User: The target is a DUF2533 family protein from Bacillaceae. The binder, an 80-residue minibinder, covers a face built mostly from helices, with a loop alongside. Greasy side chains there sit among many charged ones, both acidic and basic. What should I know before we change anything?
Target sequence: MSVHQAISGQIEKRLLKEKEFLALDLRREEAIEETLTQAKKDPGEISVQRINQITKEMNQIAAQYRFPQRKNVTKEMIQSYINRKS
Starting binder sequence: SDEDIEFFYKLYQITLNIMEYVRKIISNLNDDELEADDDDDRDRRRMLRKIYTDIYYEILKHLKKIFLLAEEFLKEKKKQ

Backbone model:
């Protein structure tokens, strides 16, 4: 296997993982939107579990491919955002 | 040649650095979303993230094209 063939294989694998990472990022945004909507309806019951499961998947890819780590979202962050509007 | 391979590797590294920068912008806009003042500010931040996400996809597409062309170039040199 030539050096060029090895580099090309690494690029292809990286491109597939970058596409996966970006798709997860879009799903994470959708989860944040849903969480904000539900928290506005019922402020006493906020769940960040779906957001943070996606965050965990993203960080597993990021560790392998030098992508930026993403922060977990806390209930406090959701509550603080909603409180700023009132 | 070794010089051709080194050029493509440097181009690949430069492109990865640009993509990393765009990914950091997208990540900061997502993380900053909950620090927004209100829903209008959050919507503005989401619109900016969408723009940078579109840029990210265009860069990714061009990176694929660059290395597909590099493969064809090296195949042509072997035929000669």
């Amino acid at each position: 296997m030539s050096v060029h063939q090895a580099i090309s294989g690494q690029i292809e694998k990286r491109l597939l993982k970058e596409k996966e990472f970006l798709a997860l990022d879009l799903r994470r945004e959708e989860a944040i939107e849903e969480t904000l909507t539900q928290a506005k309806k019922d402020p006493g019951e906020i769940s960040v579990q779906r957001i943070n499961q996606i965050t965990k998947e993203m960080n597993q890819i990021a560790a392998q491919y030098r992508f930026p780590q993403r922060k977990n979202v806390t209930k406090e962050m959701i509550q603080s955002y909603i409180n700023r509007k009132s | 040649s070794d010089e051709d391979i080194e050029f493509f590797y440097k181009l690949y590294q430069i492109t990865l650095n640009i993509m990393e920068y765009v990914r950091k912008i997208i990540s900061n806009l997502n993380d900053d979303e909950l620090e927004a003042d209100d829903d209008d500010d959050r919507d503005r931040r989401r619109m900016l993230r969408k723009i940078y996400t579109d840029i990210y996809y265009e860069i990714l597409k061009h990176l694929k094209k660059i290395f597909l062309l590099a493969e064809e170039f090296l195949k042509e040199k072997k035929k000669q």

Reply: Every structure and ranking we discuss is a model's prediction; none of it has been measured at the bench. Each variant is compared with the running best, and its substitutions carry forward only if it takes that place.

User: Start with R42Q + E71Q, both in the binder's second helix. What happens?

Reply: The variant ranks worse than the starting design, which stays the running best. Before the change, R42 forms a salt bridge with target E33 and also meets target Y81, while E71 only grazes target H4 and S8. The variant's predicted pose is too uncertain to read new contacts from. Losing the positive charge opposite E33 may hurt, but the two substitutions are not separated.

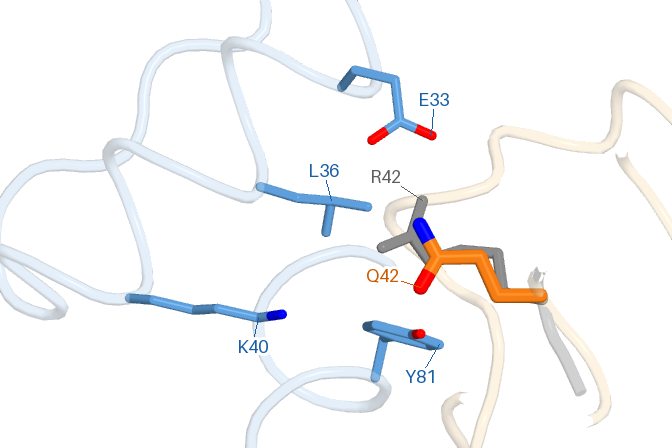
R42Q near target E33, L36, K40 and Y81, with the variant laid onto the earlier pose: old side chain gray, new one orange, target residues blue. In every panel, a dashed line is a polar contact in that particular model; the text goes by what most predictions agree on, which may be fewer bonds.

User: Now R23F, in the first helix. Does phenylalanine suit that spot?

Reply: It scores above the starting design and becomes the running best. R23 has a salt bridge with target E18 but sits close to the like-charged target R14. F23 instead lies against target E18, F21, L22 and F67. An aromatic side chain probably suits this largely greasy pocket better than a charged one. Elsewhere, binder N30 loses its contact with target R70, and T53 its contact with L22.

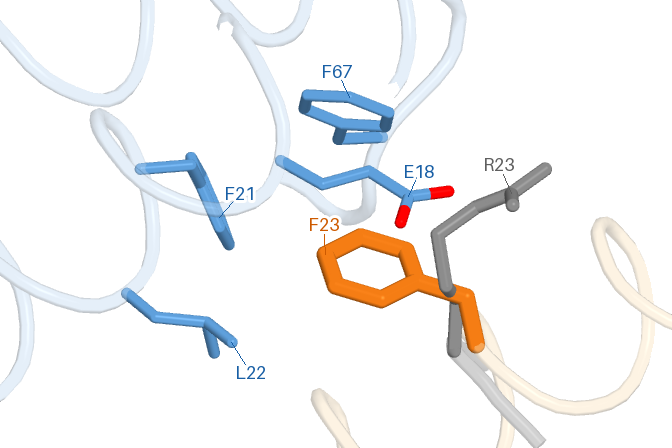
R23F beside target E18, F21, L22 and F67, with the old binder laid onto the new pose.

User: Next is F67K on the binder, in the second helix. How does it compare?

Reply: This variant is predicted to bind more tightly, so K67 is carried forward. In the running best, binder F67 has no lasting contact with the target; K67 forms a salt bridge with target E12. Opposite charges offer a simple likely reason for the gain, even though binder L60 and E71 lose contacts with target L15 and H4.

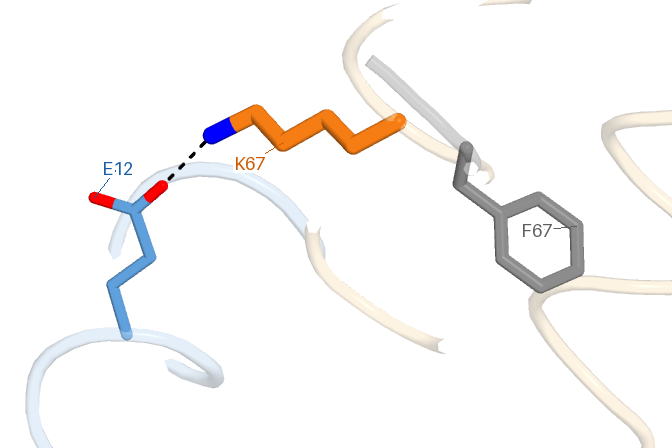
F67K on the binder and target E12, with the old binder laid onto the new pose.

User: What about R49H, also in the second helix?

Reply: It ranks level with the running best, and R49 stays. The arginine's salt bridge with target E29 gives way to a hydrogen bond and close contact between H49 and target D25. One polar partner replaces another, which may be why little changes overall.

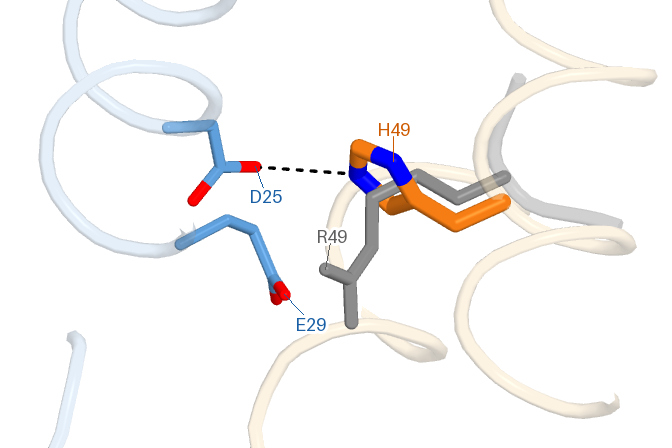
R49H beside target D25 and E29.

User: Try I26Y + Y56R, one substitution in each helix.

Reply: The variant scores far below the running best and is dropped. Y26 keeps the isoleucine's contact with target L22 and adds a hydrogen bond to D25. R56 keeps L22, turns a hydrogen bond with target E18 into a salt bridge, and bonds to the backbone of L15. Those local contacts don't explain so large a fall. Binder E20 also loses its salt bridge with target R14, but neither substitution can be blamed alone.

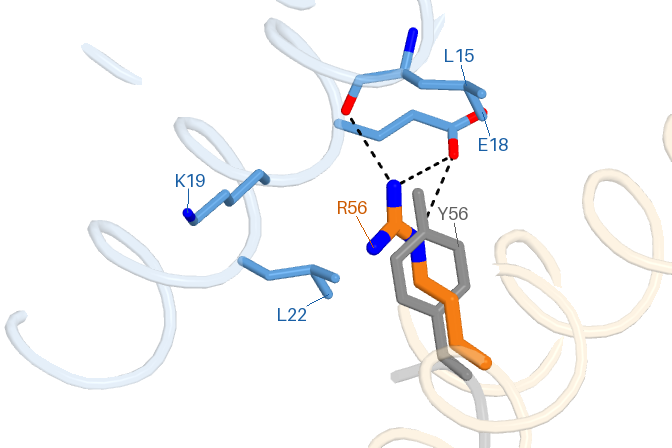
Y56R among target L15, E18, K19 and L22.

User: And D37W, in the loop between the helices?

Reply: There is little to choose between this variant and the running best, so D37 is kept. The aspartate's backbone hydrogen bond to target K85 disappears, as does neighboring A36's backbone bond to R84. W37 makes only slight contact with target Y81 and R84. The bulky ring finds no firm place, yet the prediction hardly registers the losses.

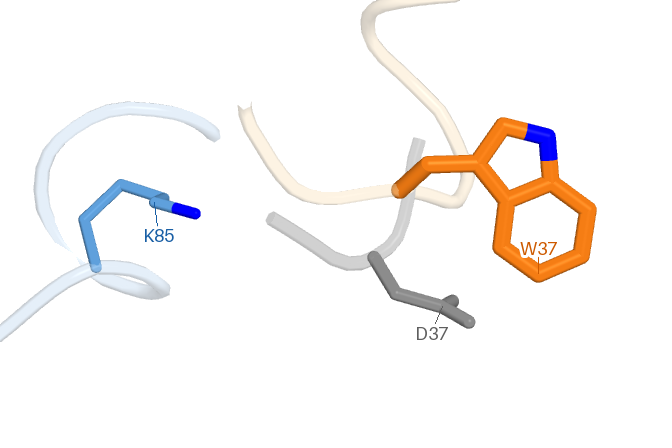
D37W near target K85.

User: How does S27N + R49K do, with one change in each helix?

Reply: It ranks better, and both substitutions join the running best. S27 rests on target P68 and bonds to R70 through its backbone; N27 keeps P68 and reaches R70 with its side chain. R49 pairs with target E29, whereas K49 pairs with both D25 and E29. The extra acidic partner may help, but the pair was tried together, so the credit stays shared.

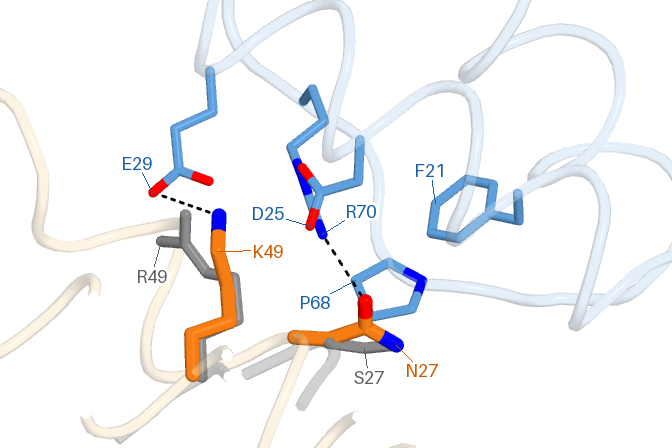
S27N and R49K with target F21, D25, E29, P68 and R70.

User: Then F23M + Y57W, a pair facing the target from different helices?

Reply: This one is predicted to bind much more weakly, and neither substitution is kept. M23 still touches target E18, F21 and L22 but no longer F67. W57 keeps the tyrosine's contact with target K19 and adds L22. Losing the aromatic ring at 23 may matter, though binder E20 also loses its salt bridge with target R14, and the two substitutions remain untested apart.

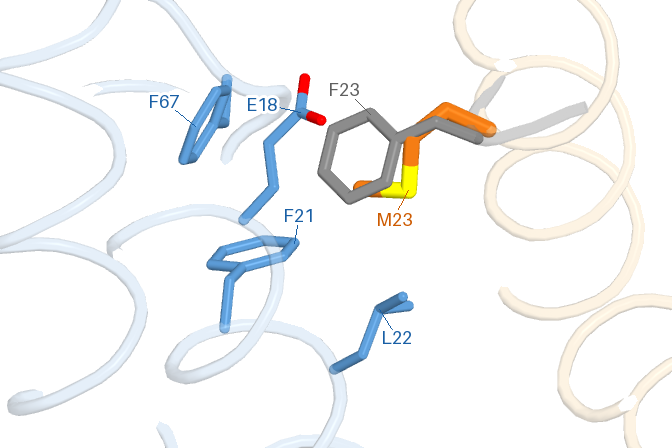
F23M beside target E18, F21, L22 and F67.

User: What if the binder takes E20D + Y56R?

Reply: The variant ranks worse, so E20 and Y56 stay. E20 has a salt bridge with target R14 despite lying near the like-charged E18; D20 keeps only the unfavorable neighbor. Its shorter side chain may not reach R14. R56 gains a salt bridge with target E18 but loses L22, and binder Y57 and L60 both lose contact with target K19. The fall belongs to the pair.

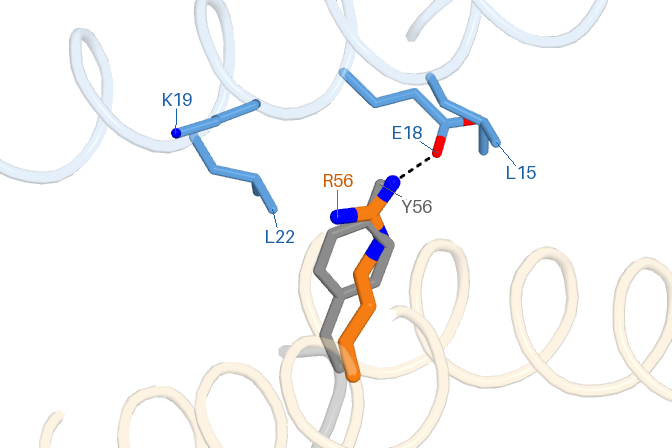
Y56R among target L15, E18, K19 and L22.

User: Y9F is a small change in the first helix. Does the hydroxyl matter?

Reply: Apparently not much: the variant scores about the same as the running best, which keeps Y9. The tyrosine lies against target V3, while F9 has no lasting contact. That contact seems to add little to the ranking.

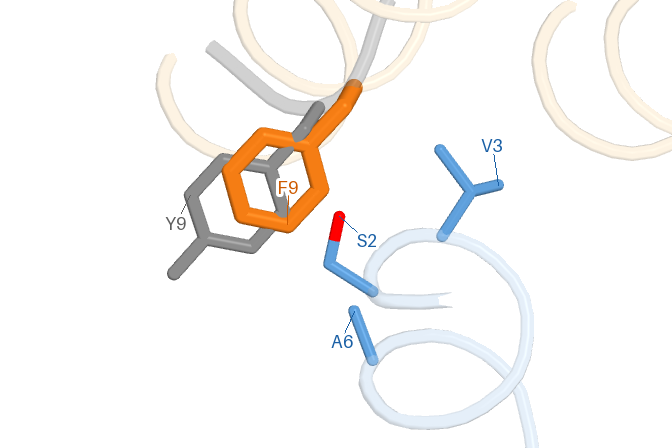
Y9F near target S2, V3 and A6.

User: Now L16S + Y56F, the first substitution in helix 1 and the second in helix 2.

Reply: The variant scores above the running best and replaces it. L16 gives up its contact with target I11, and S16 only grazes I11 and L15. Y56 loses its hydrogen bond to target E18, but F56 spreads over L15, E18, K19 and L22. That broader aromatic contact may outweigh the lost bond. Binder E6 and Y12 also gain hydrogen bonds, to target H4 and the backbone of S8, so the gain can't be pinned on one substitution.

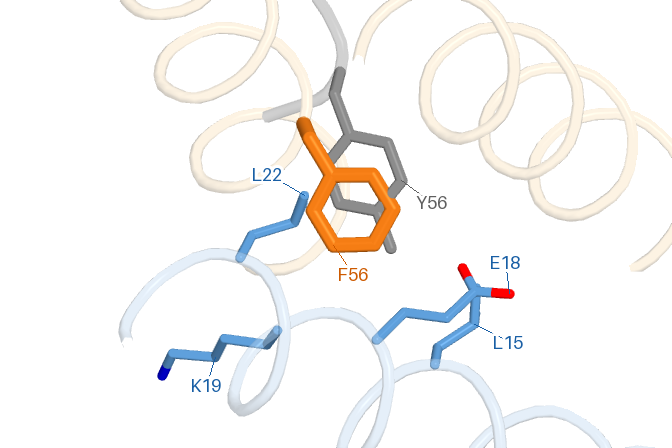
Y56F among target L15, E18, K19 and L22.

User: What does N30D + D39I do?

Reply: It comes out about even, so both old residues remain. N30 rests on target R70; D30 adds a salt bridge there but sits near the like-charged D25 and E29. D39 gives up a salt bridge with target K40 and hydrogen bonds to Y81, while I39 packs against Y81 and K85. Gains and losses may offset each other, though the pair hides each substitution's share.

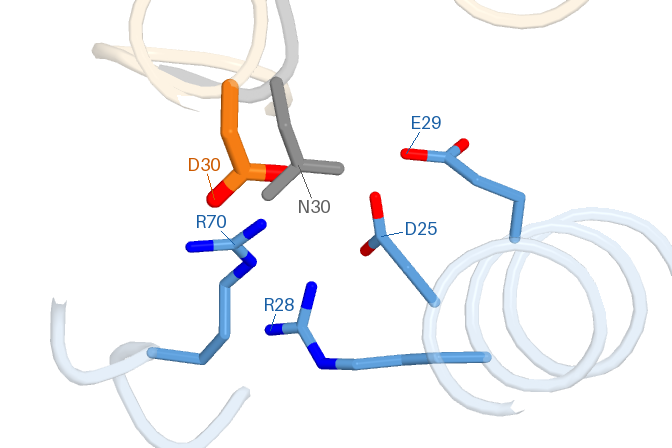
N30D with target D25, R28, E29 and R70.

User: R46K keeps the charge in the second helix. Is that enough?

Reply: The prediction puts it on a par with the running best, and R46 is retained. Both side chains form a salt bridge with target E33, and K46 also touches E29. Keeping the positive charge probably accounts for the similar result.

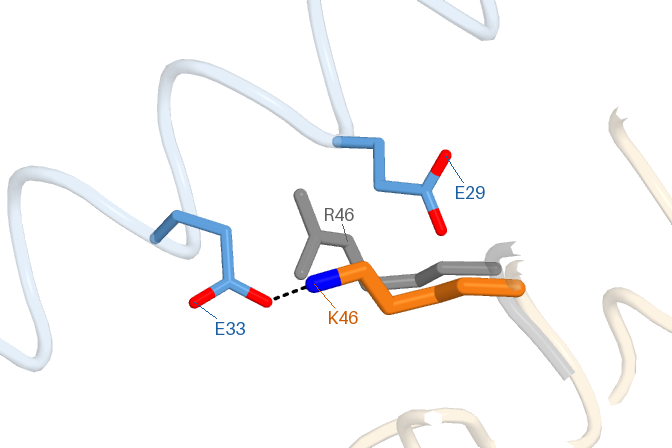
R46K beside target E29 and E33.

User: Consider F23W + N27A, both in the first helix.

Reply: The variant ranks far worse and is set aside. W23 gains a hydrogen bond to target E18 and touches P68, but loses F67. A27 still touches P68 and R70 without the asparagine's hydrogen bond to R70. The whole binder also shifts, costing E6 and Y12 their hydrogen bonds to the target. A larger ring may fit poorly at 23, but the shift and the paired change leave that uncertain.

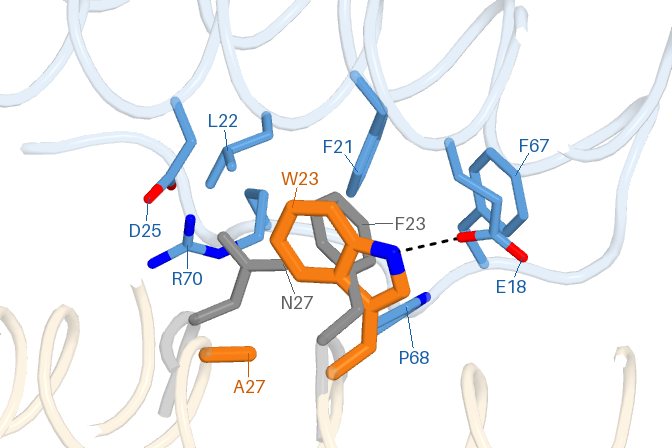
F23W and N27A with target E18, F21, L22, D25, F67, P68 and R70, the old binder laid onto the new pose.

User: Next, Y12F + D39E. One removes a hydroxyl and the other lengthens an acid.

Reply: The pair is predicted to bind more tightly and becomes the running best. F12 keeps target S8 and I11 but loses the hydrogen bond to the S8 backbone. E39 keeps K85 while losing the salt bridge with K40 and the bonds to Y81. These direct changes look like losses, so they don't explain the gain. New contacts from binder L34, T53 and L63 to target I32, L26 and L15 may contribute.

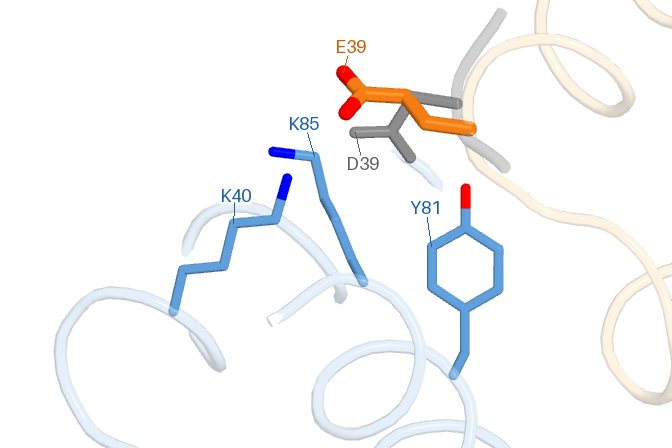
D39E near target K40, Y81 and K85.

User: Does D41E + F73V in the second helix move anything?

Reply: Hardly: the variant ranks alongside the running best, and D41 and F73 stay. None of the four side chains, old or new, has a lasting contact with the target. That fits the flat result.

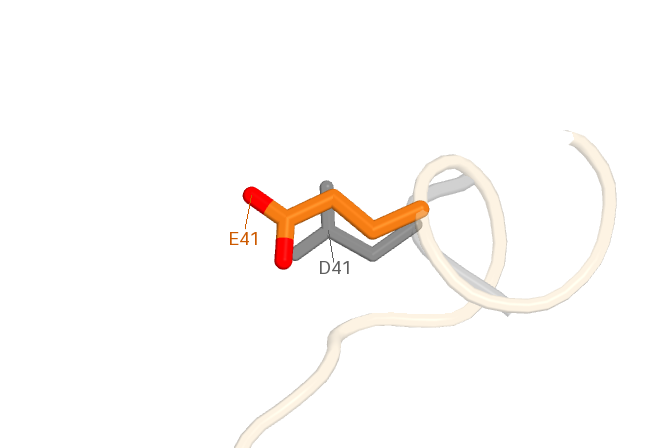
D41E, with no target residue close enough to draw.

User: And E33I + A36E, back in the loop?

Reply: No real difference appears, so neither substitution is adopted. Binder E33 has a salt bridge with target R28 but sits near the like-charged E29; I33 swaps both for contact with I32. A36 and E36 make only slight contact. Binder R42 regains a hydrogen bond to target Y81. The exchange may simply balance out.

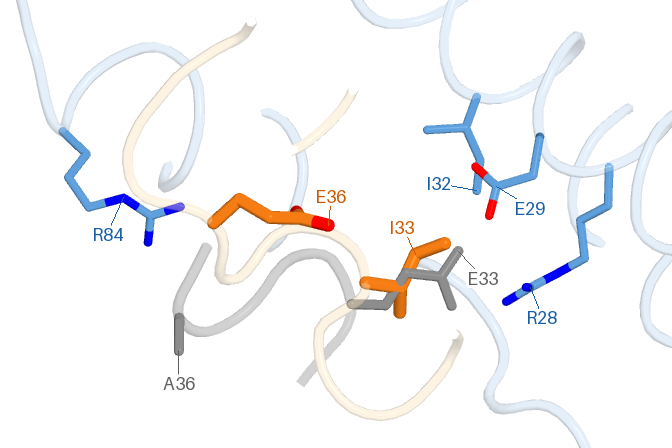
E33I and A36E near target R28, E29, I32 and R84.

User: How about D38N in that loop?

Reply: It scores much as the running best does, and D38 stays. Aspartate and asparagine alike only graze target Y81, so removing the charge has little to act on.

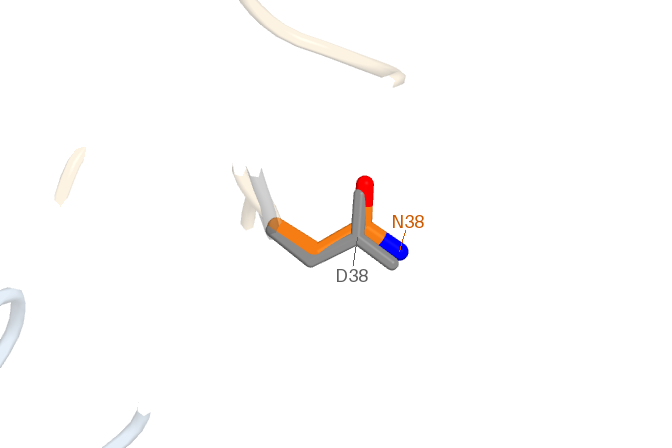
D38N, with no target residue close enough to draw.

User: Which design stands at the end, and what does it carry?

Reply: The best is the variant that brought in Y12F + D39E. It also carries L16S, R23F, S27N, R49K, Y56F and F67K, and it ranks far better than the starting design.
Final binder sequence: SDEDIEFFYKLFQITSNIMEYVFKIINNLNDDELEADDEDDRDRRRMLKKIYTDIFYEILKHLKKIKLLAEEFLKEKKKQ

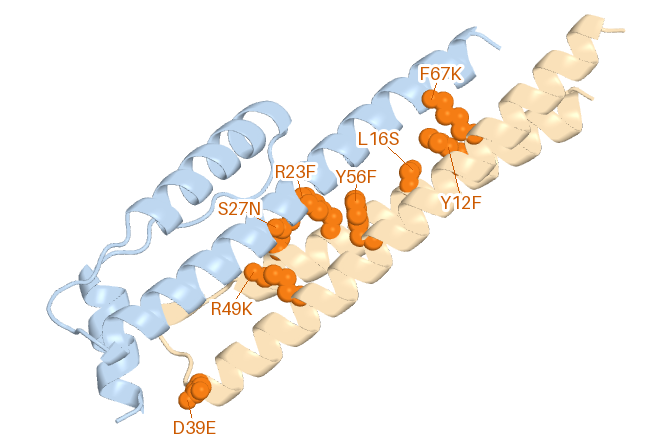
The whole final complex, target pale blue and binder pale orange, with side chains that differ from the start as orange spheres.

User: So what does this target want from a binder?

Reply: The predictions favor aromatic side chains against its greasy helix surface. At binder 23, phenylalanine beats arginine in a direct test; methionine and tryptophan fare far worse, but only alongside other substitutions. At 56, phenylalanine appears in a better-ranked pair, while arginine appears in two worse ones.

They also favor positive charge facing the target's acids. K67 meets E12, and that substitution gains on its own. R42, R46 and K49 face D25, E29 and E33 between them. Lysine serves about as well as arginine at 46, and histidine ranks level with arginine at 49. Losing the charge at 42 goes with a worse rank, though E71 changed too.

Keep E20 long enough to pair with target R14, and a polar N27 near R70; both are reasonable choices rather than isolated proofs. At the loop end, L34 sits among I32, V73, M77 and Y81, a natural place for a greasy side chain, though no variant tests it.

Avoid putting arginine at 56 or trading away the phenylalanine at 23. Expect little from single changes at 9, 37 or 38, where the ranking barely moves.